# A nanobody against a bacterial cupin, mutation by mutation

The target is a bacterial cupin type-1 domain-containing protein.

Target sequence: MFVRNLLNCPEFTAGDGTQLRELLHPDKAALALRYSLAHATVPAGRTSTPHSLKTSEVYYILQGQGTMHIDNEAQAVKPGDAIYIPPGARQYIHNNGTDALVFLCIVDPAWRQEDETIYE

Starting nanobody, numbered sequentially along the chain: QVQLVETGGGLVQPGGSLRLSCTASGFTFSKANMHWVRQAPGKGLEWLSSILGDGSLKSYADSVKGRFTISRDNAKNTLYLQMNSLQPDDTAVYFCARLKWTIHGPGEDYWGQGTQVTVSS

A model of the two together, with the target as the first chain:
């Protein structure tokens, strides 16, 4: 059995205080998965950097409220929302609430740096 | 190469105002989200504000909301911070920053050298 607690995952803290943790990745443990699972905490008022993936992605909102931007579309998101992000779509998410915006990120196939484009 | 140069710092009395400027070069400024961050003596970095590349969305830390205003002039490649109602605890080095992280991890961050703001009577 493979179980990983969020608090035991390596953390990256961005310059704006956003916290990012990878929970499951098939390249980093002996897992028969095609996808990767990560966890993000975006403090109030922060916005992620616009980027795209060659692969498919889903966000699942656990806490807080925000605005999801995918290409030219924007929509309010709340706990329980699952957000499909198509391959190649330019994406970013903004926390327009007063509490932390917390969500899971599922990337299929598993996230790899060569699949990501960060826009200027 | 990316360069960020802050100006406009100085000594000001409590209740006073300052406008900081950050001149950017070496990247497409109009597409980049920009940030102001400060560091008070003996303390860590405190994020203050951000603005999207096109200026359509501005965000502020609770500690400065209502007193500070972020803006940008994309024709001049310049980021601004208007600081009003300054108090002694606003004393810090103020940095202009271009932060390029994503939900998936770090990117290549760029920082200016900073400008000193001192608020004292």
């Amino acid at each position: 059995m493979f179980v990983r607690n969020l608090l035991n995952c390596p953390e990256f803290t961005a310059g704006d205080g956003t916290q990012l943790r990878e929970l499951l990745h098939p390249d980093k443990a002996a897992l028969a998965l095609r996808y990767s699972l990560a966890h993000a905490t975006v403090p109030a008022g922060r916005t992620s950097t616009p980027h795209s993936l060659k692969t498919s992605e889903v966000y699942y909102i656990l806490q807080g409220q925000g605005t999801m931007h995918i290409d030219n579309e924007a929509q309010a998101v709340k706990p329980g929302d699952a957000i499909y992000i198509p391959p190649g779509a330019r994406q970013y998410i903004h926390n327009n609430g007063t509490d932390a915006l917390v969500f899971l990120c599922i990337v299929d196939p598993a996230w790899r740096q060569e699949d990501e484009t960060i826009y200027e | 190469q990316v360069q960020l140069v802050e100006t406009g710092g100085g000594l000001v009395q409590p209740g006073g105002s300052l406008r900081l400027s950050c001149t950017a070069s070496g990247f497409t400024f109009s597409k980049a989200n920009m940030h102001w961050v400060r560091q008070a003596p003996g303390k860590g970095l405190e994020w203050l504000s951000s603005i999207l590349g096109d200026g359509s969305l501005k965000s502020y830390a609770d500690s400065v909301k209502g007193r500070f205003t972020i803006s940008r002039d994309n024709a001049k490649n310049t980021l601004y911070l208007q600081m009003n109602s300054l108090q002694p605890d606003d004393t810090a080095v103020y940095f202009c920053a271009r932060l390029k992280w994503t939900i998936h991890g770090p990117g290549e961050d760029y920082w200016g050298q900073g400008t000193q703001v001192t608020v004292s009577s």

All structures and binding outcomes here are computed predictions, and none comes from an experiment.

## CDR3 near target F12, and CDR1 near target P50

Step 1 is P106L, in the binder's CDR3, and relative to the starting design, predicted binding deteriorates. The proline rests against F12, on a strand of the target. With leucine there, the model cannot place the nanobody reliably, so there are no new contacts to compare. Proline restricts the backbone as well as offering a small nonpolar surface, and this version of the loop may depend on that restraint. The starting design remains the incumbent.

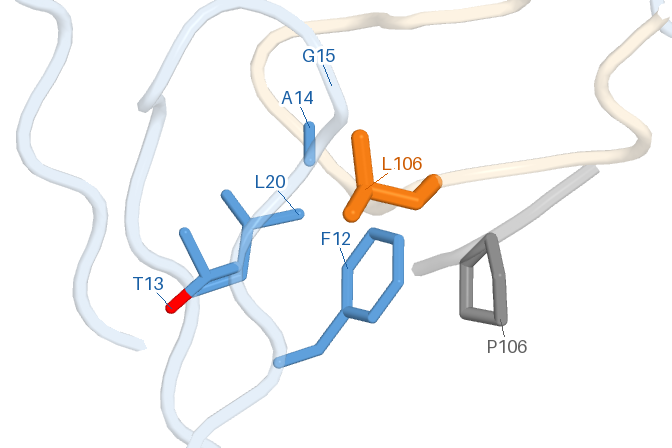
P106L is laid onto the earlier design's pose near target F12, A14 and L20, with the old side chain in gray, the new one in orange and target residues in blue. In every panel, a dashed line is a polar contact in that particular model; the text goes by what most predictions agree on, which may be fewer bonds.

Step 2, the N33T variant in CDR1, is a keeper, predicted to bind better. The asparagine only grazes target loop residues S48 and P50, and the threonine grazes P50 alone, so the site itself explains little. Elsewhere, binder T28 meets target E120, binder K100 forms a salt bridge with the same glutamate, and binder L52 reaches target P50. In exchange, binder S59 stops packing against target G45, and binder W101 loses its hydrogen bond to target D16. The shorter side chain may let the loops settle a little differently. N33T is carried forward.

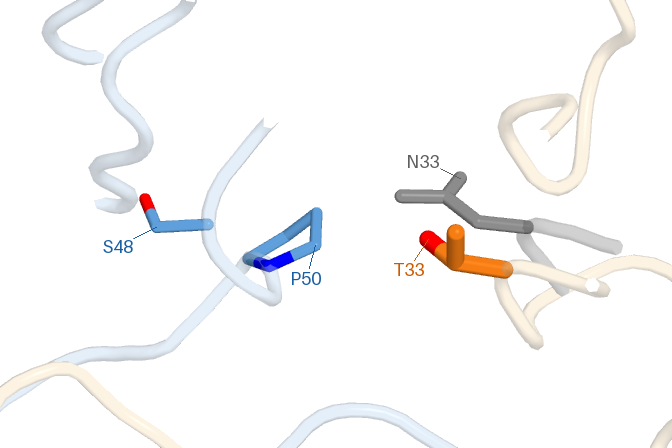
N33T is shown beside target S48 and P50.

Step 3 is P106S, which, from what the model says, likely diminishes binding. The proline that lay against target F12 gives way to a small polar residue, and no dependable pose emerges. Leucine and serine have little in common, which suggests that in the loop as it stands, the cost comes from giving up proline. The incumbent is unchanged.

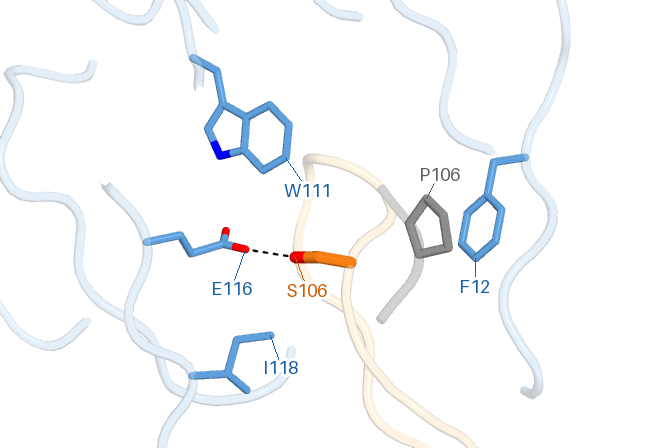
P106S is shown with target F12, W111, E116 and I118.

In step 4, the G105S variant's predicted affinity increases. The CDR3 glycine makes only glancing contact with target F12 and L20, whereas serine sits against target W111 and hydrogen-bonds to target E116. A hydroxyl is a good donor for a carboxylate, and since binder T102 already bonds to E116, the loop now holds that residue from two positions. This plausibly steadies CDR3.

Binder W101 also regains its bond to target D16 and reaches target V42, and binder S59 again lies against target G45. Three contacts lapse: binder T28 with target E120, binder L52 with target P50, and binder K100 with target I118. The incumbent now carries N33T+G105S.

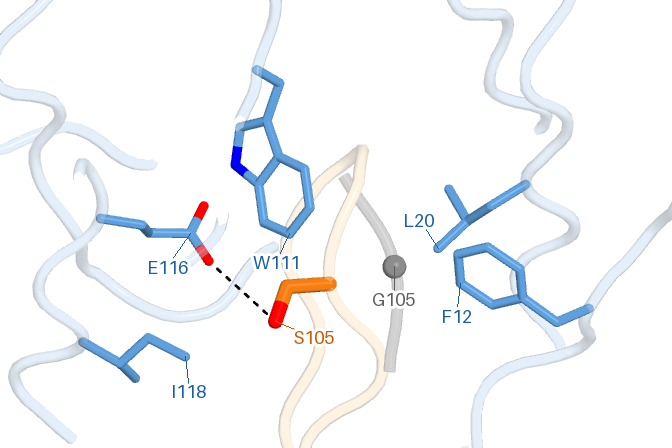
G105S is shown among target F12, L20, W111 and E116.

## CDR2 and the tip of CDR3

Step 5 combines S59D+T102P+I103T, and against the incumbent, modelled binding deteriorates sharply. Beforehand, S59 in CDR2 hydrogen-bonds to the backbone of target G45. In CDR3, T102 contacts target H51 and I118 and bonds to E116, while I103 nestles against target Y59, F103 and C105. The variant has no trustworthy pose. Each mutation could do harm: aspartate brings a charge up to the target backbone, proline removes a hydroxyl and constrains the loop, and threonine puts a polar group on a largely nonpolar surface. Their effects cannot be separated, and none is kept.

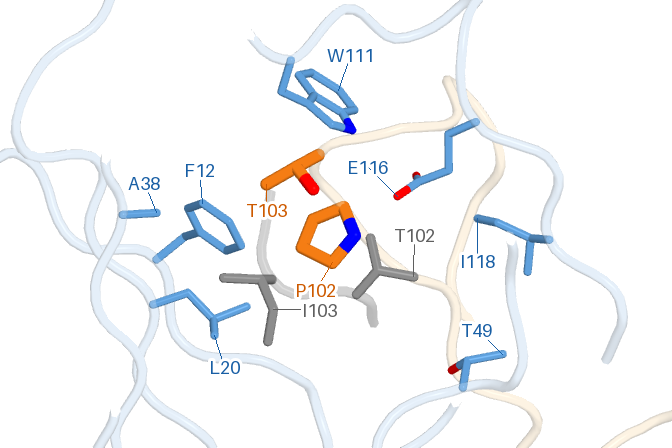
I103T and T102P are laid onto the earlier design's pose, near target L20, A38, W111, E116 and I118.

Step 6, the L52Y variant, is dropped, as it is expected to bind far worse. In the incumbent, this CDR2 leucine leans on Y92, in a target strand. The tyrosine variant cannot be positioned with confidence. A reasonable inference is that the space suits a medium aliphatic side chain and cannot take a longer, rigid ring.

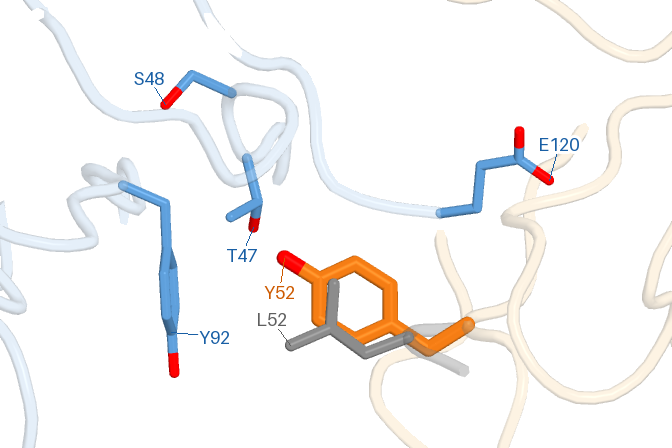
L52Y is shown with target T47, S48, Y92 and E120.

Step 7 brings S59D+L99Y+P106Y, which the model suggests greatly diminishes binding. These mutations replace the serine bonded to target G45, the CDR3 leucine lying across target G15 and D16, and the proline on target F12. The resulting pose is too uncertain to read. Two tyrosines may crowd the flanks of CDR3, or the aspartate may be a poor partner for the target loop. S59D has now appeared in two poor variants, but always in company, so it cannot be singled out. The incumbent stays at N33T+G105S.

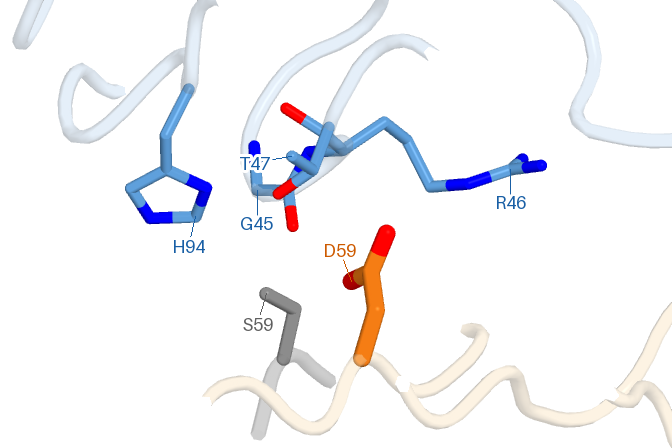
S59D is shown beside target G45, R46, T47 and H94.

## Around the target's C-terminus and the flank of CDR3

In step 8, the computed affinity of the A32S+T33M+P106S variant increases. In CDR1, residue 32 only brushes target E120, as either alanine or serine. T33 by now hydrogen-bonds to E120 through both backbone and side chain. Methionine keeps the backbone bond, gives up the other and extends to target T47. In CDR3, S106 lies against target F12 as the proline did, and in CDR2, L52 recovers its contact with target P50.

Methionine's flexible, nonpolar reach is an attractive explanation, but no mutation is isolated here. P106S was unfavorable alone in step 3. It may be tolerated now that neighboring S105 helps hold the loop, or its cost may simply be outweighed. All three mutations join the incumbent.

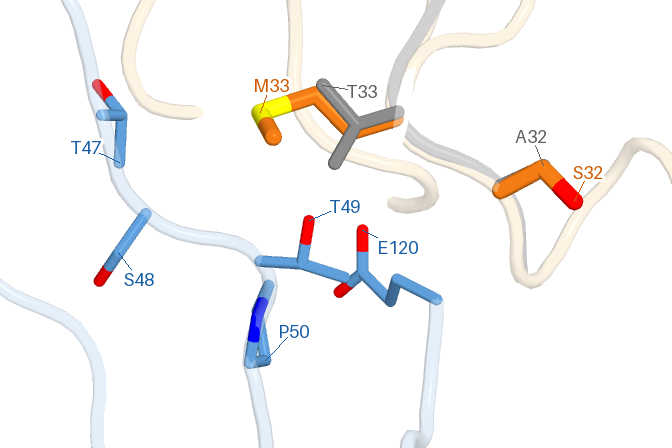
T33M and A32S are shown with target T47, S48, P50 and E120.

Step 9 is G53K+S106M+D109R, and relative to the new incumbent, predicted binding falls steeply. G53 in CDR2 uses its backbone to hydrogen-bond to target E120. In CDR3, S106 touches target F12 and D109 is at the margin of target G15. The model finds no convincing placement for the variant. All three side chains grow and the net charge becomes considerably more positive, so crowding, altered loop shape or electrostatics could be responsible. The set is discarded.

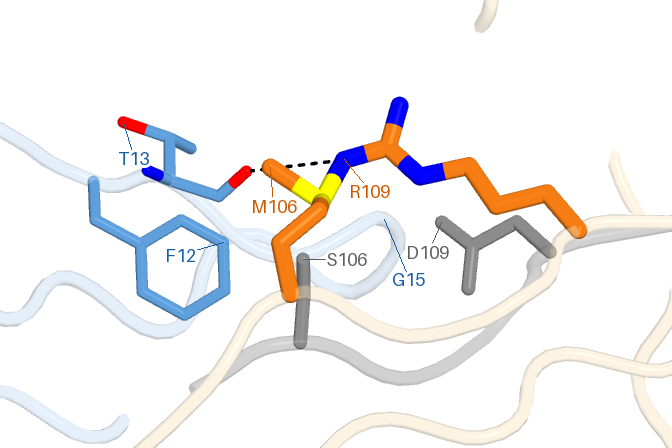
S106M and D109R are shown near target F12, T13 and G15.

## CDR2 against the target loop from G45 to P50

Step 10, the S50Q variant in CDR2, is dropped, with much weaker binding predicted. The serine scarcely reaches target G45, while the longer glutamine makes a hydrogen bond to the backbone of target T47. The contacts do not explain the loss. Perhaps fitting and desolvating the amide costs more than the new bond returns.

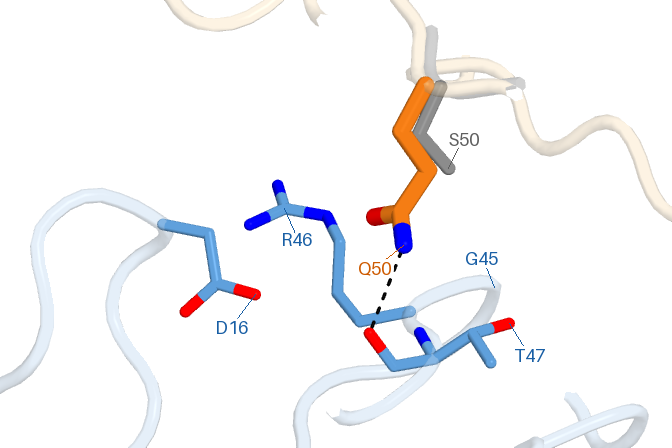
S50Q is shown with target D16, G45, R46 and T47.

Step 11 is L52W, and by the model's account it likely weakens binding a great deal. The leucine now touches both target P50 and Y92, and with tryptophan the pose becomes unreliable. Tyrosine fared similarly, so two separate single mutations support the idea that a large aromatic ring does not fit here. L52 stays.

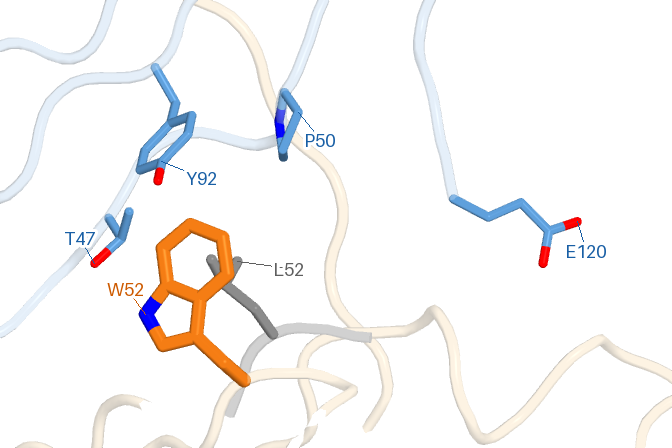
L52W is shown among target T47, P50, Y92 and E120.

## CDR3 against the target's strands

In step 12, the I103L variant's predicted affinity decreases sharply. The isoleucine at the tip of CDR3 contacts target A40, Y59, F103 and C105, all on strands. Leucine keeps the others but loses A40, and farther away the backbones of binder M33 and G53 lose their bonds to target E120. The two side chains are isomers, so shape probably matters here beyond hydrophobicity. Moving the branch point may reseat the tip enough to disturb the other loops. The incumbent keeps isoleucine.

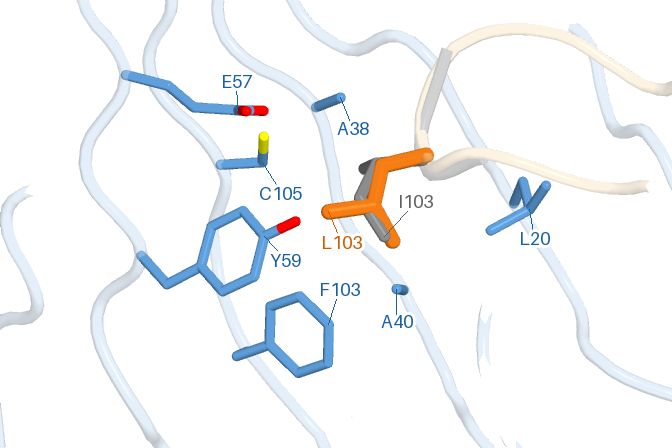
I103L is shown with target A40, Y59, F103 and C105.

Step 13 is the reversion S105G, and compared with the incumbent, modelled binding deteriorates greatly. The contact with target W111 and the hydrogen bond to target E116 both disappear, leaving glycine to skim target F12 and L20. Binder W101 gains a bond to the backbone of target T47 but no longer packs against target D16, and binder H104 loses target C105. Together with step 4, this shows that the predictions prefer serine in two different backgrounds, probably because it ties the loop to E116. S105 is retained.

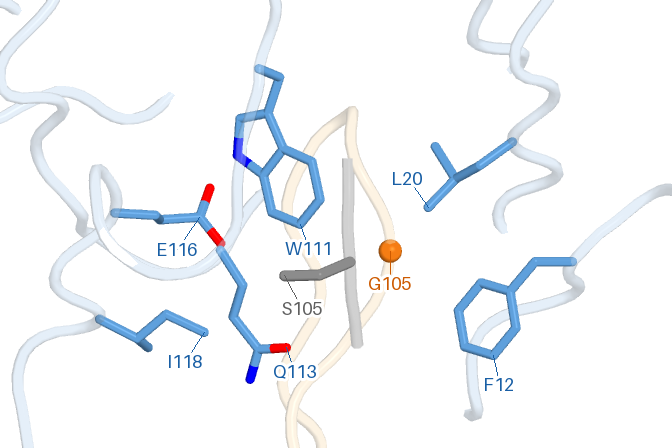
S105G is shown among target F12, L20, W111 and E116.

Step 14, the S50R+T102E+I103F variant, is rejected, being predicted to bind far worse. It yields no reliable pose, so only the old contacts can guide us. Arginine adds bulk where binder S50 just reached target G45. Glutamate replaces the threonine bonded to target E116 and could bring like charges together. Phenylalanine may overfill the isoleucine's site against target A40, Y59, F103 and C105. Any or all of these could account for the result.

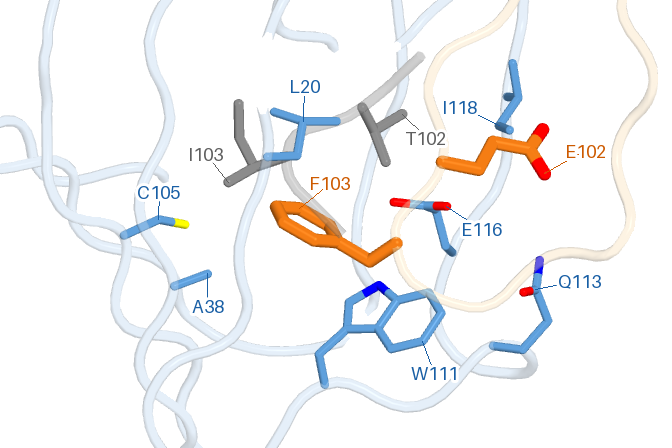
I103F and T102E are laid onto the earlier design's pose, near target L20, A38, C105, W111 and E116.

Step 15 is K100R, in CDR3, which the model indicates likely enhances binding. The lysine lies against target I118 and E120. Arginine keeps only I118, and binder H104 loses its hydrogen bond to target E57. The mutation preserves a positive charge near the target's acidic C-terminus, but the contacts do not account for the gain. K100R is carried forward.

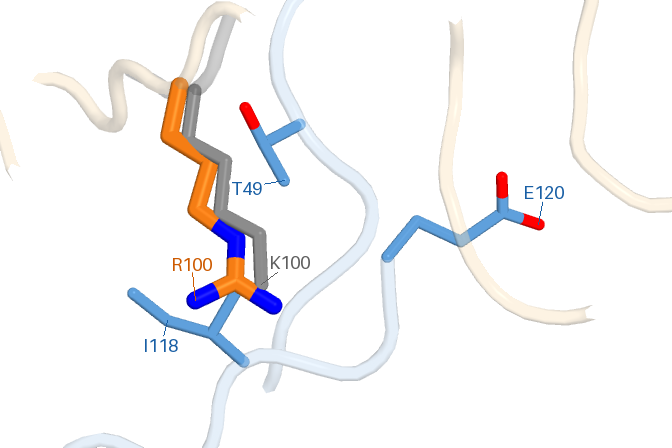
K100R is shown with target T49, I118 and E120.

## The whole interface

The best design carries A32S+N33M+K100R+G105S+P106S relative to the start. It is predicted to bind far better than the starting nanobody, and its interface is modelled with confidence.

Final sequence: QVQLVETGGGLVQPGGSLRLSCTASGFTFSKSMMHWVRQAPGKGLEWLSSILGDGSLKSYADSVKGRFTISRDNAKNTLYLQMNSLQPDDTAVYFCARLRWTIHSSGEDYWGQGTQVTVSS

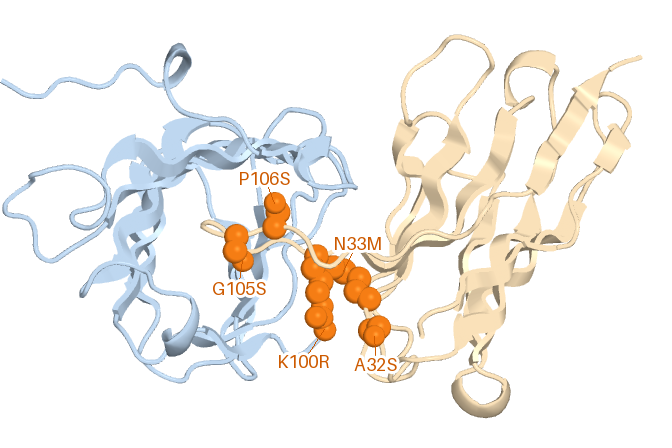
The final complex is shown with the target in pale blue, the binder in pale orange and the side chains that differ from the start as orange spheres.

The predictions favor a binder whose CDR3 fits closely against the target's strands. At binder position 103 they prefer isoleucine, even over leucine, against target A40, Y59, F103 and C105. On either side, the small hydroxyl residues T102 and S105 bond to target E116, with the evidence clearest for S105. Binder W101 spreads across target A14, T18, L20, V42, T47 and S48 and hydrogen-bonds to D16 and T49, while binder H104 meets target C105, V107 and W111. Neither is mutated in this series, so their importance is inferred from the structure alone. At binder position 100, arginine is favored over lysine beside target I118.

Around that core, the favored design has aliphatic side chains of moderate size: L52 on target P50 and Y92, L57 on target T47, Y92 and H94, and L99 on target G15 and D16. Binder M33 reaches target T47, although it, S32 and S106 are supported only as a group. The backbones of binder M33 and G53 hold target E120, and binder S59 and framework W47 meet the target loop at G45.

The predictions argue against large aromatics at binder position 52, glutamine in place of the small serine at 50, and glycine at 105. They also discourage replacing P106 on its own while 105 is glycine. New charges at binder positions 50, 53, 59 and 102 appear only in poorly ranked combinations, so they warrant caution, though none is tested alone.